# Side chains at the interface of a minibinder and a DUF2262 protein

Our target was a DUF2262 domain-containing protein from Micromonosporaceae.

Target sequence: MTVVTVEGLPPFEVIDAPQGIRCWGTDAPAVCWASERDVRVYVVREGGEPDFPEGIDLGLIRGVVQNLDGYVHAALAYLRAELLADPGFFGLGMDDAAAYGALELHDLPLAEPELTFRTGDEWDLRFAEGGMPICDPYGIIVTFDRDRPVRVEDLSEAEGA

Starting minibinder: SNPYASWTREELREEKQILVEAHIILRAELEENKGDPEASKEIRYRMGIVGERYAQVKELLAQ

The predicted pose of the binder on its target:
């Protein structure tokens, strides 16, 4: 078991991954929905490079973990705006979109945030659990450019065989 | 039977993330190959296997 020690974060463990992916993971203490818990943090590197990326912005990772509630709030607000603007993208009819749009952000059916960082300024907040069709089965990703949410990633399965 | 039944919870968590990353890669490949029916069929088949394994891992983690 290989461990990468980085300043200001718990040690990352190397995760064996299929060809072309290198992944490292750790559980970092955070506050989410006013509750203390560990949040899963991943660092991912494409291209087969074996070493933990030197270009990774550790300050960004620490900053996101330290203010996870704030980033979750921003992601939820972004998702609510996007589902109202384009319900079909989320697999929703207009009535369902209006119902979700009327909810308080903390009542949206999204849970289990996980964080994935790569080199560069963009990173992913994935809600691993969610009640909207787009969330089945992999959840839904909000991609941030540093502090700003910039898009939703559709992880739903492609049409079956 | 679930092929992951003997895996530890830590191993299951790691596999869950690996399967998500595999899915992301396959979706990108599918987009790159959307004009090639034979390639798309193969990619969708592999995505189906990833999806089945993801469901199996989630089932055990929910216990």
């Amino acid at each position: 078991m290989t461990v990468v020690t980085v300043e200001g974060l718990p040690p990352f463990e190397v995760i064996d991954a299929p060809q072309g992916i290198r992944c490292w993971g750790t559980d970092a203490p955070a506050v989410c929905w006013a509750s203390e818990r560990d949040v899963r943090v991943y660092v991912v590197r494409e291209g087969g490079e074996p070493d933990f990326p030197e270009g990774i912005d550790l300050g960004l990772i620490r900053g996101v973990v330290q203010n996870l509630d704030g980033y979750v709030h921003a992601a939820l607000a972004y998702l609510r705006a996007e589902l109202l603007a384009d319900p079909g993208f989320f697999g929703l009819g207009m009535d369902d979109a209006a119902a979700y749009g009327a909810l308080e952000l903390h009542d949206l059916p999204l849970a289990e945030p996980e964080l994935t960082f790569r080199t560069g300024d963009e990173w992913d907040l994935r809600f691993a659990e969610g009640g909207m069709p787009i969330c089945d089965p992999y959840g839904i990703i909000v991609t941030f450019d540093r502090d700003r949410p910039v898009r939703v990633e559709d992880l739903s399965e492609a049409e079956g065989a | 039977s679930n092929p992951y039944a003997s895996w530890t919870r830590e191993e299951l968590r790691e596999e869950k993330q690996i399967l998500v990353e595999a899915h992301i890669i396959l979706r990108a490949e599918l987009e790159e190959n959307k004009g090639d029916p034979e390639a798309s069929k193969e990619i969708r088949y592999r995505m189906g296997i990833v999806g089945e394994r993801y469901a199996q891992v989630k089932e055990l983690l929910a216990q």

Every structure here, and every shift in binding for better or worse, was computed and never checked by experiment.

## Along the first helix

The first trial changed the binder's Glu10 to Lys. That glutamate, on the first helix, sat close to another negative charge, the target's Glu13. The substitution was predicted to stabilize the complex, so this variant became the template, our name for the best design so far, on which each new trial was built. Lys10 formed a salt bridge with target Glu13, and the likely benefit was that a repulsion became an attraction.

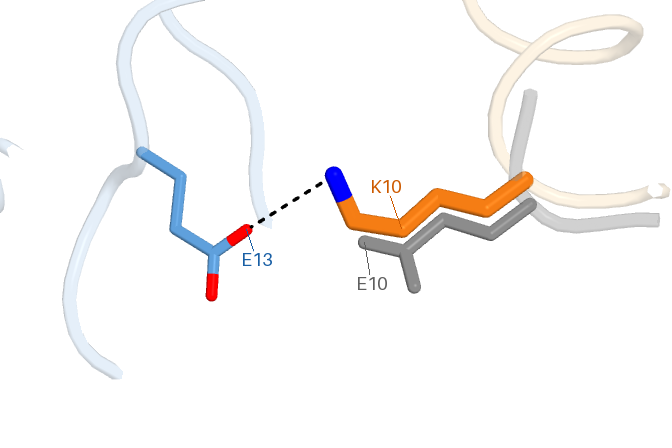
Binder Glu10 to Lys beside target Glu13, with the old side chain in gray, the new one in orange and target residues in blue. In every panel, a dashed line is a polar contact in that particular model; only those that persist from model to model count as bonds in the text.

Trial 2 took us down the helix, for Leu30 to Trp. The leucine only grazed the target's Ala158. The calculation saw little difference, and the template stayed. Trp30 rested against target Glu159, and binder Arg27 gained packing and a salt bridge with target Asp154, so added contacts did not by themselves make a better design.

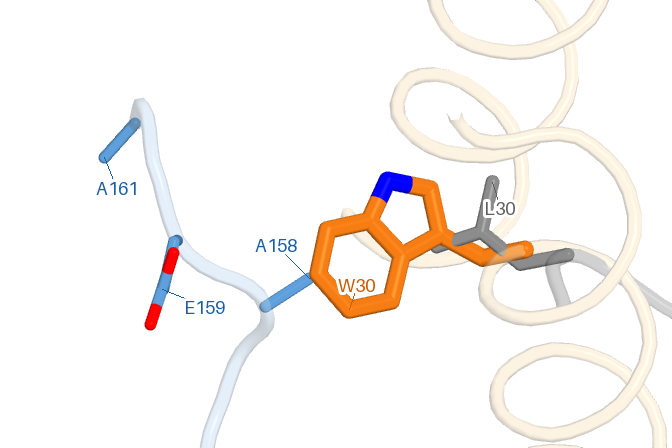
Binder Leu30 to Trp, with target Ala158, Glu159 and Ala161.

In trial 3, the same glancing neighbor of target Ala158 became an acid, Leu30 to Glu. This variant scored about level with the template and was set aside. Glu30 found no lasting partner. With an aromatic ring and a charge both tolerated, the position probably lay at the fringe of the interface.

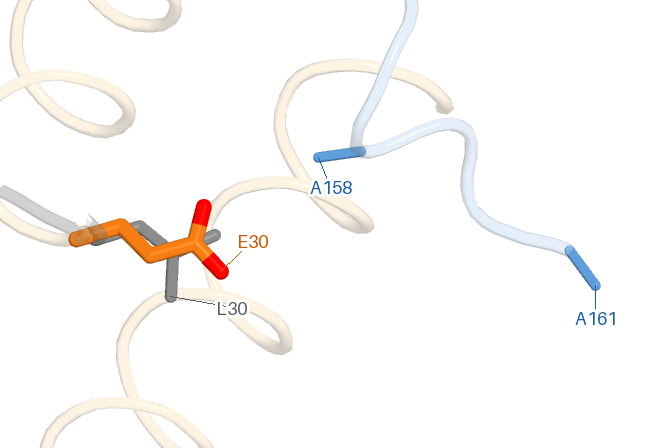
Binder Leu30 to Glu, with target Ala158 and Ala161.

Trial 4 combined Glu14 to Ile, Gln17 to Ile and His23 to Ile. Glu14 had touched target Ile15 while lying near the like charge of target Glu13, and Gln17 had leaned on target Tyr42. His23 had met the target's Tyr138 and Leu155, hydrogen-bonding to that leucine's backbone.

The set was expected to hurt binding and was dropped. Ile14 and Ile17 kept the earlier packing, but Ile23 held only target Tyr138, while binder Arg27 now lay against target Leu155. An isoleucine side chain cannot hydrogen-bond, so the lost backbone link was a plausible cost, though we cannot separate the three substitutions.

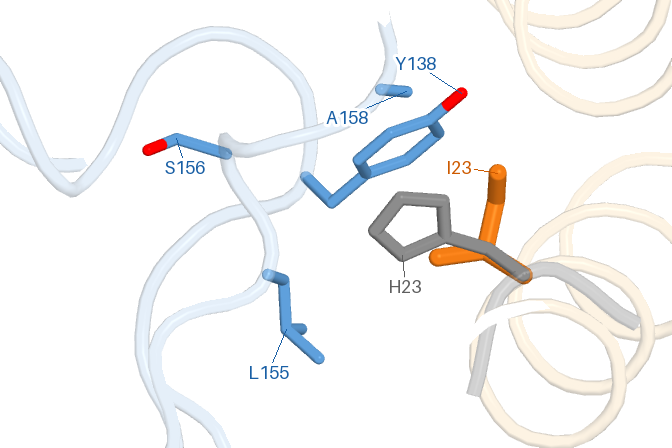
Binder His23 to Ile, with target Tyr138, Leu155 and Ser156.

## The middle of the first helix and its neighbors on the second

Trial 5 changed the binder's Glu21 to Val. The glutamate had touched target Val44 and formed a salt bridge with target Arg118. By the model, the variant was about as likely to bind as before, and the template was unchanged.

The binder had shifted, however. Val21 lay against the target's Cys23 and Tyr42, binder Gln17 hydrogen-bonded to target Glu114, and binder Leu19 and Val20 reached target Pro18 and Tyr138, respectively. Meanwhile the binder's Lys10 and Arg13 lost their salt bridges. The new arrangement apparently repaid about what it gave up.

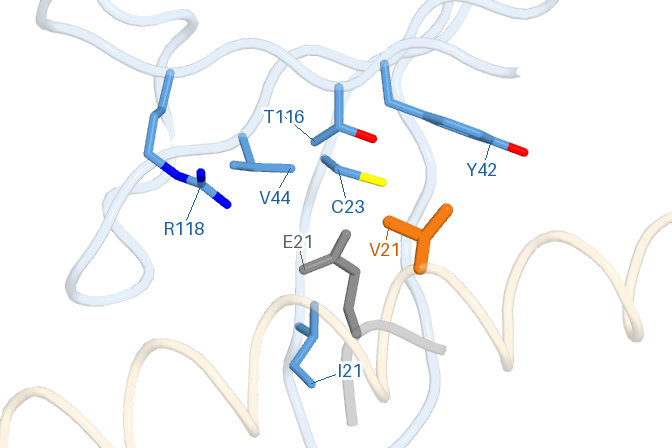
Binder Glu21 to Val, with target Cys23, Tyr42, Val44 and Arg118.

Trial 6 brought together Glu21 to Asp, Ile25 to Tyr and, on the second helix, Gly51 to Thr. Glu21 had paired with target Arg118, Ile25 had touched target Ile21, and the backbone of Gly51 had hydrogen-bonded to target Tyr138.

The calculation strongly disfavored the combination. Tyr25 still met target Ile21, Thr51 bonded to target Tyr138, and binder Lys58 gained a bond to the backbone of target Pro137. But Asp21 made no salt bridge and scarcely reached the surface, and binder His23 lost its packing against target Leu155. Aspartate may have been too short despite keeping the charge, although the added bulk at the other two positions could also have mattered.

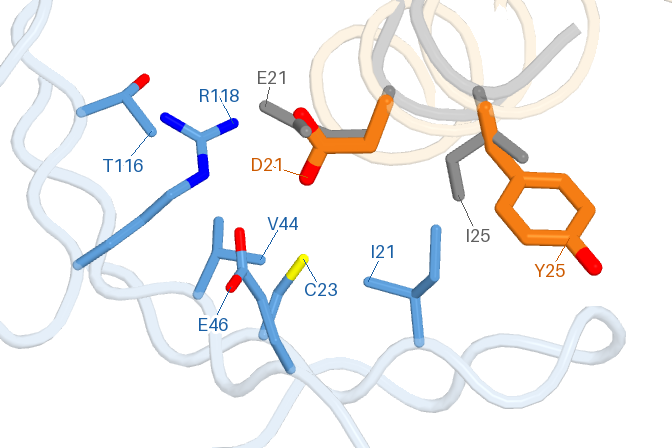
Binder Glu21 to Asp and Ile25 to Tyr, with target Ile21, Cys23, Val44 and Arg118.

Trial 7 made one substitution, Glu21 to Thr, again replacing the partner of the target's Val44 and Arg118. It scored far below the template. The model could not place the binder reliably, leaving us no contacts to read. Losing the salt bridge may have contributed, but the similarly sized valine had been tolerated. Perhaps threonine's hydroxyl suited the alternative, hydrophobic seat poorly.

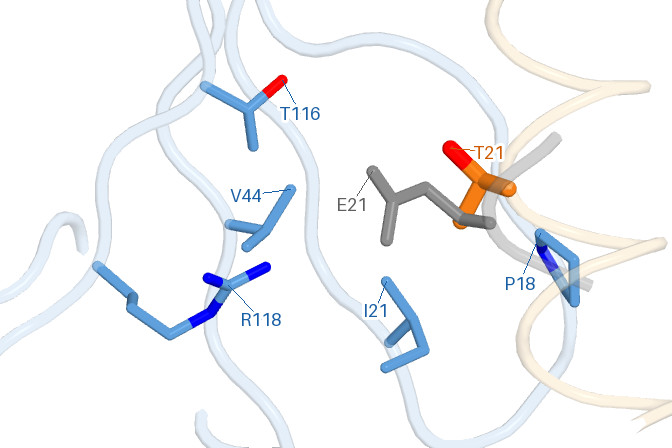
Binder Glu21 to Thr, with target Val44, Thr116 and Arg118.

In trial 8, the substitutions were Glu14 to Lys, Ile25 to Ala and Tyr54 to Ile. Glu14 and Ile25 had rested on the target's Ile15 and Ile21, respectively. Tyr54, on the second helix, had lain against target Pro137 and Tyr138 and hydrogen-bonded to target Arg126. This variant was much less likely to bind, by the model. No dependable arrangement of the complex emerged, and this trial alone could not tell us which substitution was responsible.

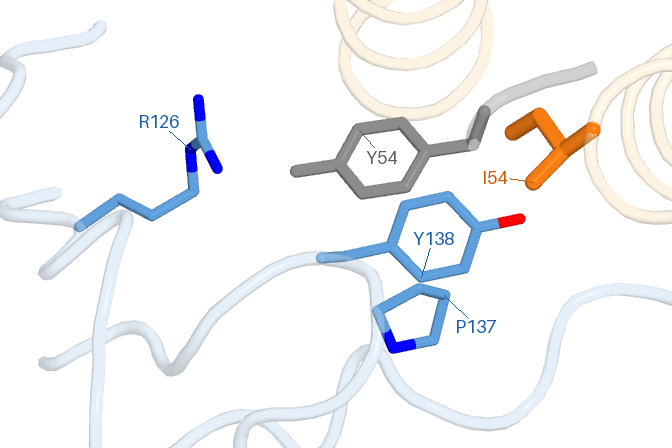
Binder Tyr54 to Ile, with target Arg126, Pro137 and Tyr138.

Trial 9 made Tyr54 to Ile by itself, removing the ring that met the target's Arg126, Pro137 and Tyr138. It was predicted to destabilize the complex severely, and the template stood. Again the binder's placement was uncertain. This substitution was therefore enough for a large predicted loss, probably because isoleucine offered neither the tyrosine's flat face nor its hydroxyl. That did not show its two earlier companions to be harmless.

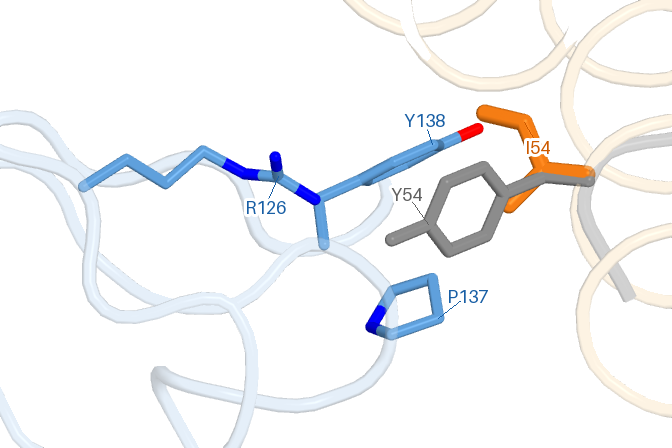
Binder Tyr54 to Ile, laid onto the template's pose, with target Arg126, Pro137 and Tyr138.

## The target's loops and nearby charges

Trial 10 combined Ala22 to Trp, Arg27 to Lys and Pro37 to Glu. Ala22 had brushed target Ile21, Arg27 had hydrogen-bonded to the backbone of target Asp154 and Ser156, and Pro37 had no steady partner on the target.

The calculation favored this variant, and all three substitutions joined Lys10 in the template. Yet Trp22 still only brushed target Ile21, Lys27 kept just the bond to target Ser156, and Glu37 made no lasting contact. The contacts did not explain the gain. Replacing a proline might have steadied the second helix, but that was never tested alone.

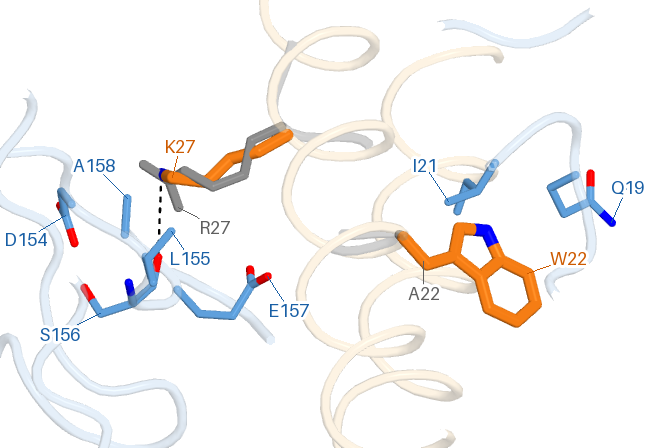
Binder Arg27 to Lys and Ala22 to Trp, with target Ile21, Asp154 and Ser156.

Trial 11 changed Val20 to Met, His23 to Arg and Lys27 to Arg. Val20 had touched target Arg126, His23 had engaged target Tyr138 and Leu155, and Lys27 had bonded to the backbone of target Ser156.

Together they were expected to hurt binding greatly, and none was kept. Met20 added contact with target Leu155. Arg23 stopped packing against that leucine but bonded to its backbone and that of target Ser156, while Arg27 bonded to the backbone of target Asp154. Binder Lys16 also ended up near the like charge of target Arg126. Crowding and repulsion may have outweighed the new contacts, with no single substitution clearly to blame.

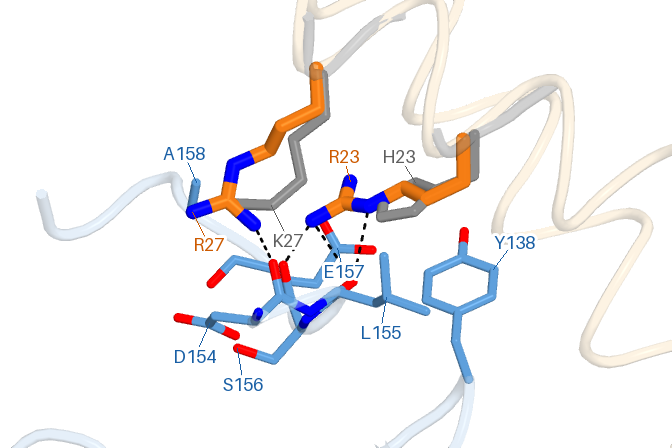
Binder His23 to Arg and Lys27 to Arg, with target Tyr138, Asp154, Leu155 and Ser156.

Trial 12 was Tyr54 to Gln, replacing the ring that lay on target Pro137 and Tyr138 and bonded to target Arg126. The variant scored far below the template. Gln54 still touched both loop residues and bonded to the proline's backbone, but the link to target Arg126 was gone. Binder Lys58 also lost its salt bridge to target Glu129, although binder Glu14 gained one with target Arg40. Since neither isoleucine nor glutamine could stand in, the site seemed to need tyrosine's combination of ring and reach.

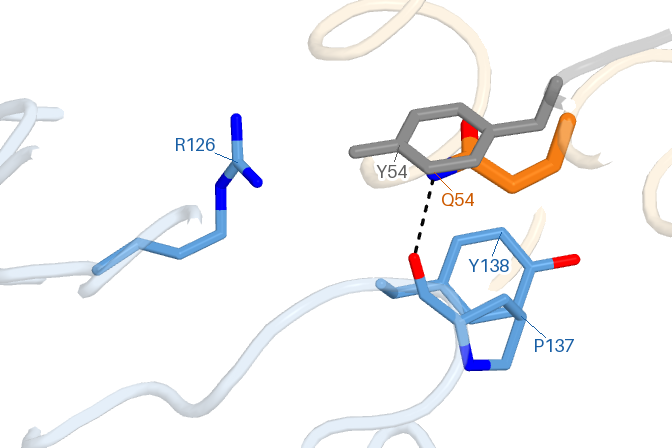
Binder Tyr54 to Gln, with target Arg126, Pro137 and Tyr138.

Trial 13 reversed a charge, Glu21 to Arg, where the glutamate had met target Val44 and Arg118. The calculation heavily disfavored it. Arg21 hydrogen-bonded to target Thr116, but the salt bridge disappeared, and binder Ile18 came off target Pro18. A long, positive side chain probably fitted badly near target Arg118, without the compensation that valine had found.

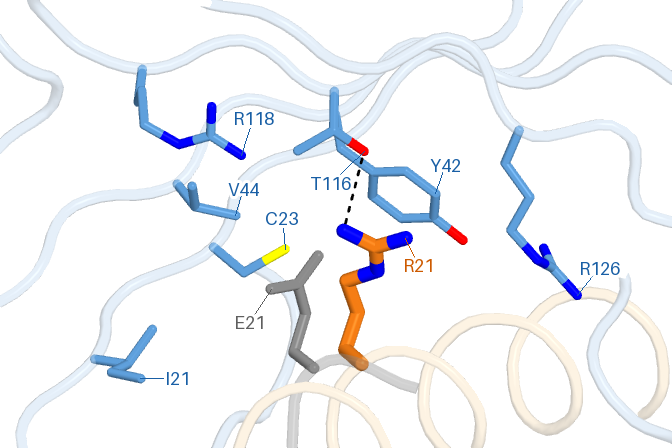
Binder Glu21 to Arg, with target Val44, Thr116 and Arg118.

In trial 14 we moved to the second helix, for Lys58 to Ser. The lysine had formed a salt bridge with target Glu129. This substitution was predicted to destabilize the complex and was not carried forward. Ser58, short and uncharged, made no steady contact, suggesting that the charge pair had been useful.

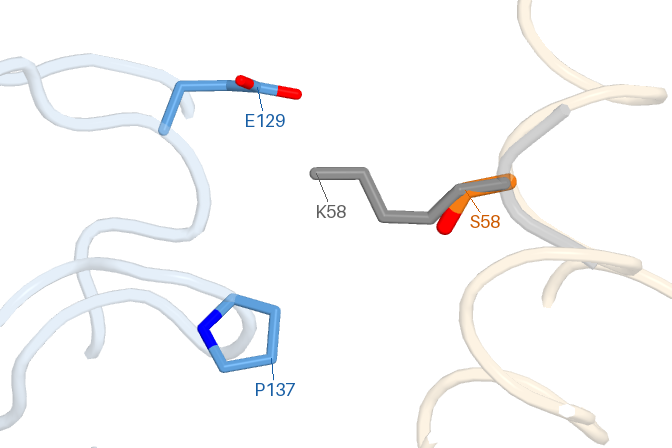
Binder Lys58 to Ser, with target Glu129 and Pro137.

## The target's strands and the rim of the interface

Trial 15 changed the binder's Gln17 to Trp, where glutamine had leaned on target Tyr42. The calculation had no real preference, so the template stayed. Trp17 spread across the target's Cys23, Tyr42 and Val44 and hydrogen-bonded to its Thr116. Elsewhere, binder Glu14 paired with target Arg40 and binder Val20 reached target Tyr138, but binder Glu21 lost contact with target Val44. The large ring may have won its place at that neighbor's expense.

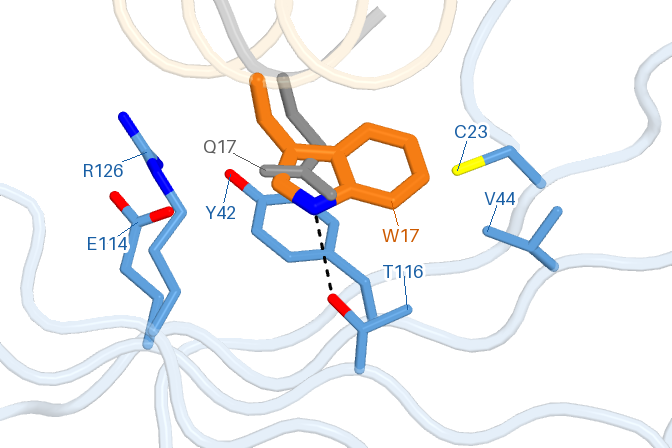
Binder Gln17 to Trp, with target Cys23, Tyr42, Val44 and Thr116.

Trial 16 was Ile24 to Met, at a binder position that rested on target Leu155. It was expected neither to help nor to hurt, and was not kept. Met24 held that contact and extended to target Ile141. The extra hydrophobic contact may have been offset by the cost of ordering a more flexible side chain.

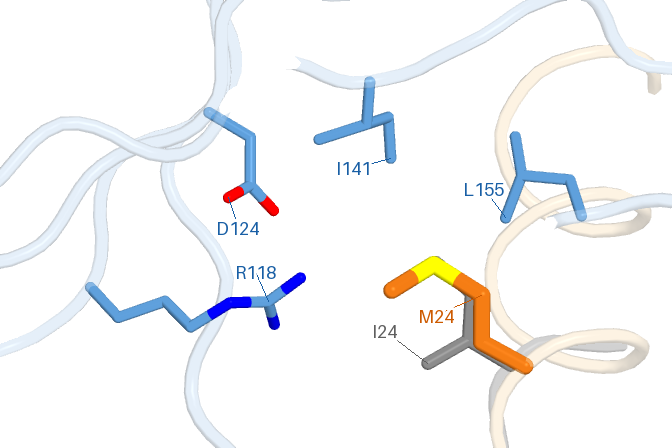
Binder Ile24 to Met, with target Ile141 and Leu155.

Trial 17 changed Gln17 to Tyr, again replacing the glutamine against target Tyr42. This variant scored above the template and took its place. Tyr17 covered the target's Cys23, Tyr42 and Val44 and hydrogen-bonded to its Thr116. Those were tryptophan's partners too, but this time binder Glu21 stayed against target Val44. The smaller ring plausibly covered the patch without disturbing its neighbor.

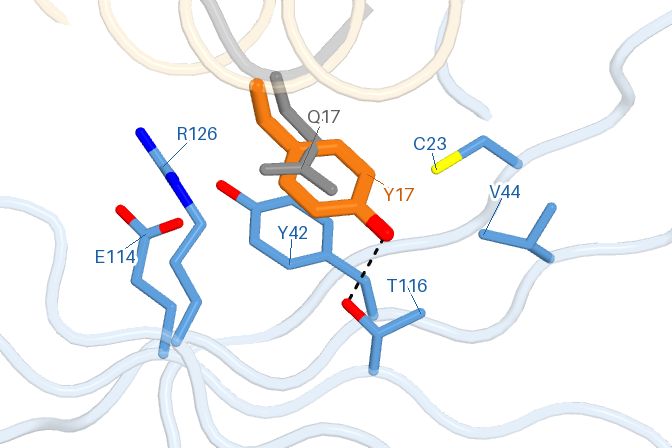
Binder Gln17 to Tyr, with target Cys23, Tyr42, Val44 and Thr116.

Trial 18 was Leu30 to Ile, where the binder's leucine now had no steady contact with the target. Predicted stability hardly moved, and leucine remained. Ile30 found no partner either, which fitted the earlier indifference to tryptophan and glutamate.

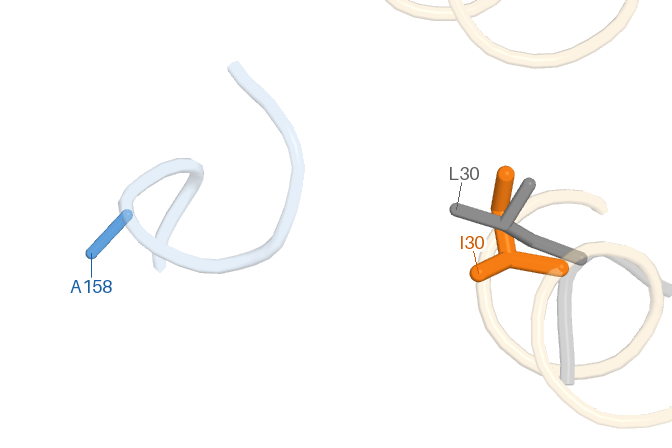
Binder Leu30 to Ile, with target Ala158.

Trial 19 changed Trp22 to Ala. In this template, the tryptophan lay against target Pro18. By the model, binding was about equally likely, and the template kept its tryptophan. Ala22 only skimmed target Ile21. The large ring thus seemed dispensable here, hinting that the gain in trial 10 owed more to binder Lys27, Glu37 or both.

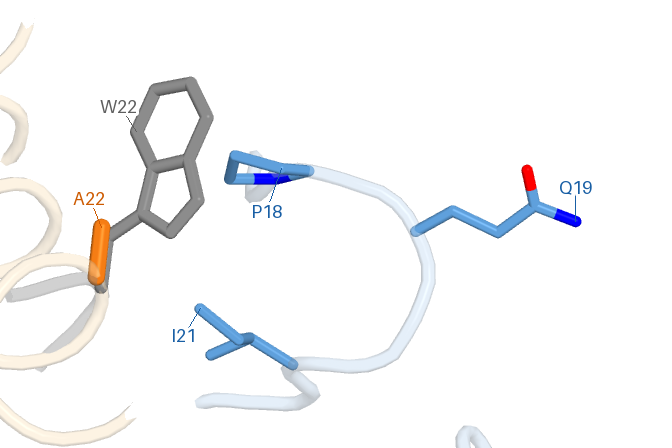
Binder Trp22 to Ala, with target Pro18, Gln19 and Ile21.

## The interface as a whole

The best design overall came from trial 17. It carried Glu10 to Lys, Gln17 to Tyr, Ala22 to Trp, Arg27 to Lys and Pro37 to Glu. It scored far above the starting minibinder, and its interface was predicted with confidence.

Final sequence: SNPYASWTRKELREEKYILVEWHIILKAELEENKGDEEASKEIRYRMGIVGERYAQVKELLAQ

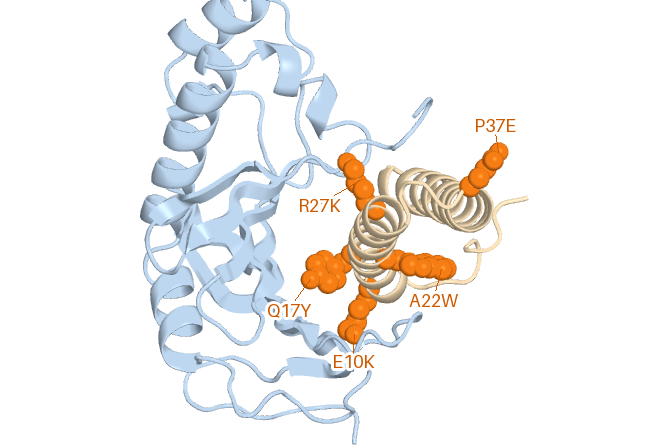
The whole final complex, with the target in pale blue, the binder in pale orange and side chains that differ from the start as orange spheres.

So what did this target want from a binder? The predictions favored complementary charges, with lysine at binder position 10 facing target Glu13 and lysine at 58 facing target Glu129. At binder position 21 they supported a glutamate reaching target Arg118, matched only by valine in a shifted pose. They also favored two tyrosines, each combining packing with a hydrogen bond: binder Tyr17 on the target's strands, and binder Tyr54 against target Pro137, Tyr138 and Arg126.

Along the target's loop from Asp154 to Ser156, the preferred binder had histidine at 23, a hydrophobic side chain at 24 and lysine at 27, which in the final model also formed a salt bridge with target Asp154. Positions 23 and 27 were changed only alongside others, so those preferences were less certain. The same went for binder Val20, Ile25 and Gly51, while binder Arg13 and Ile18 made contacts but were never varied.

The calculations argued against isoleucine or glutamine at binder position 54, threonine or arginine at 21, and serine at 58. Extra bulk at 22 or 30 brought no clear predicted benefit. What they favored was a side chain whose charge and size suited its patch of the target while leaving its neighbors' contacts intact.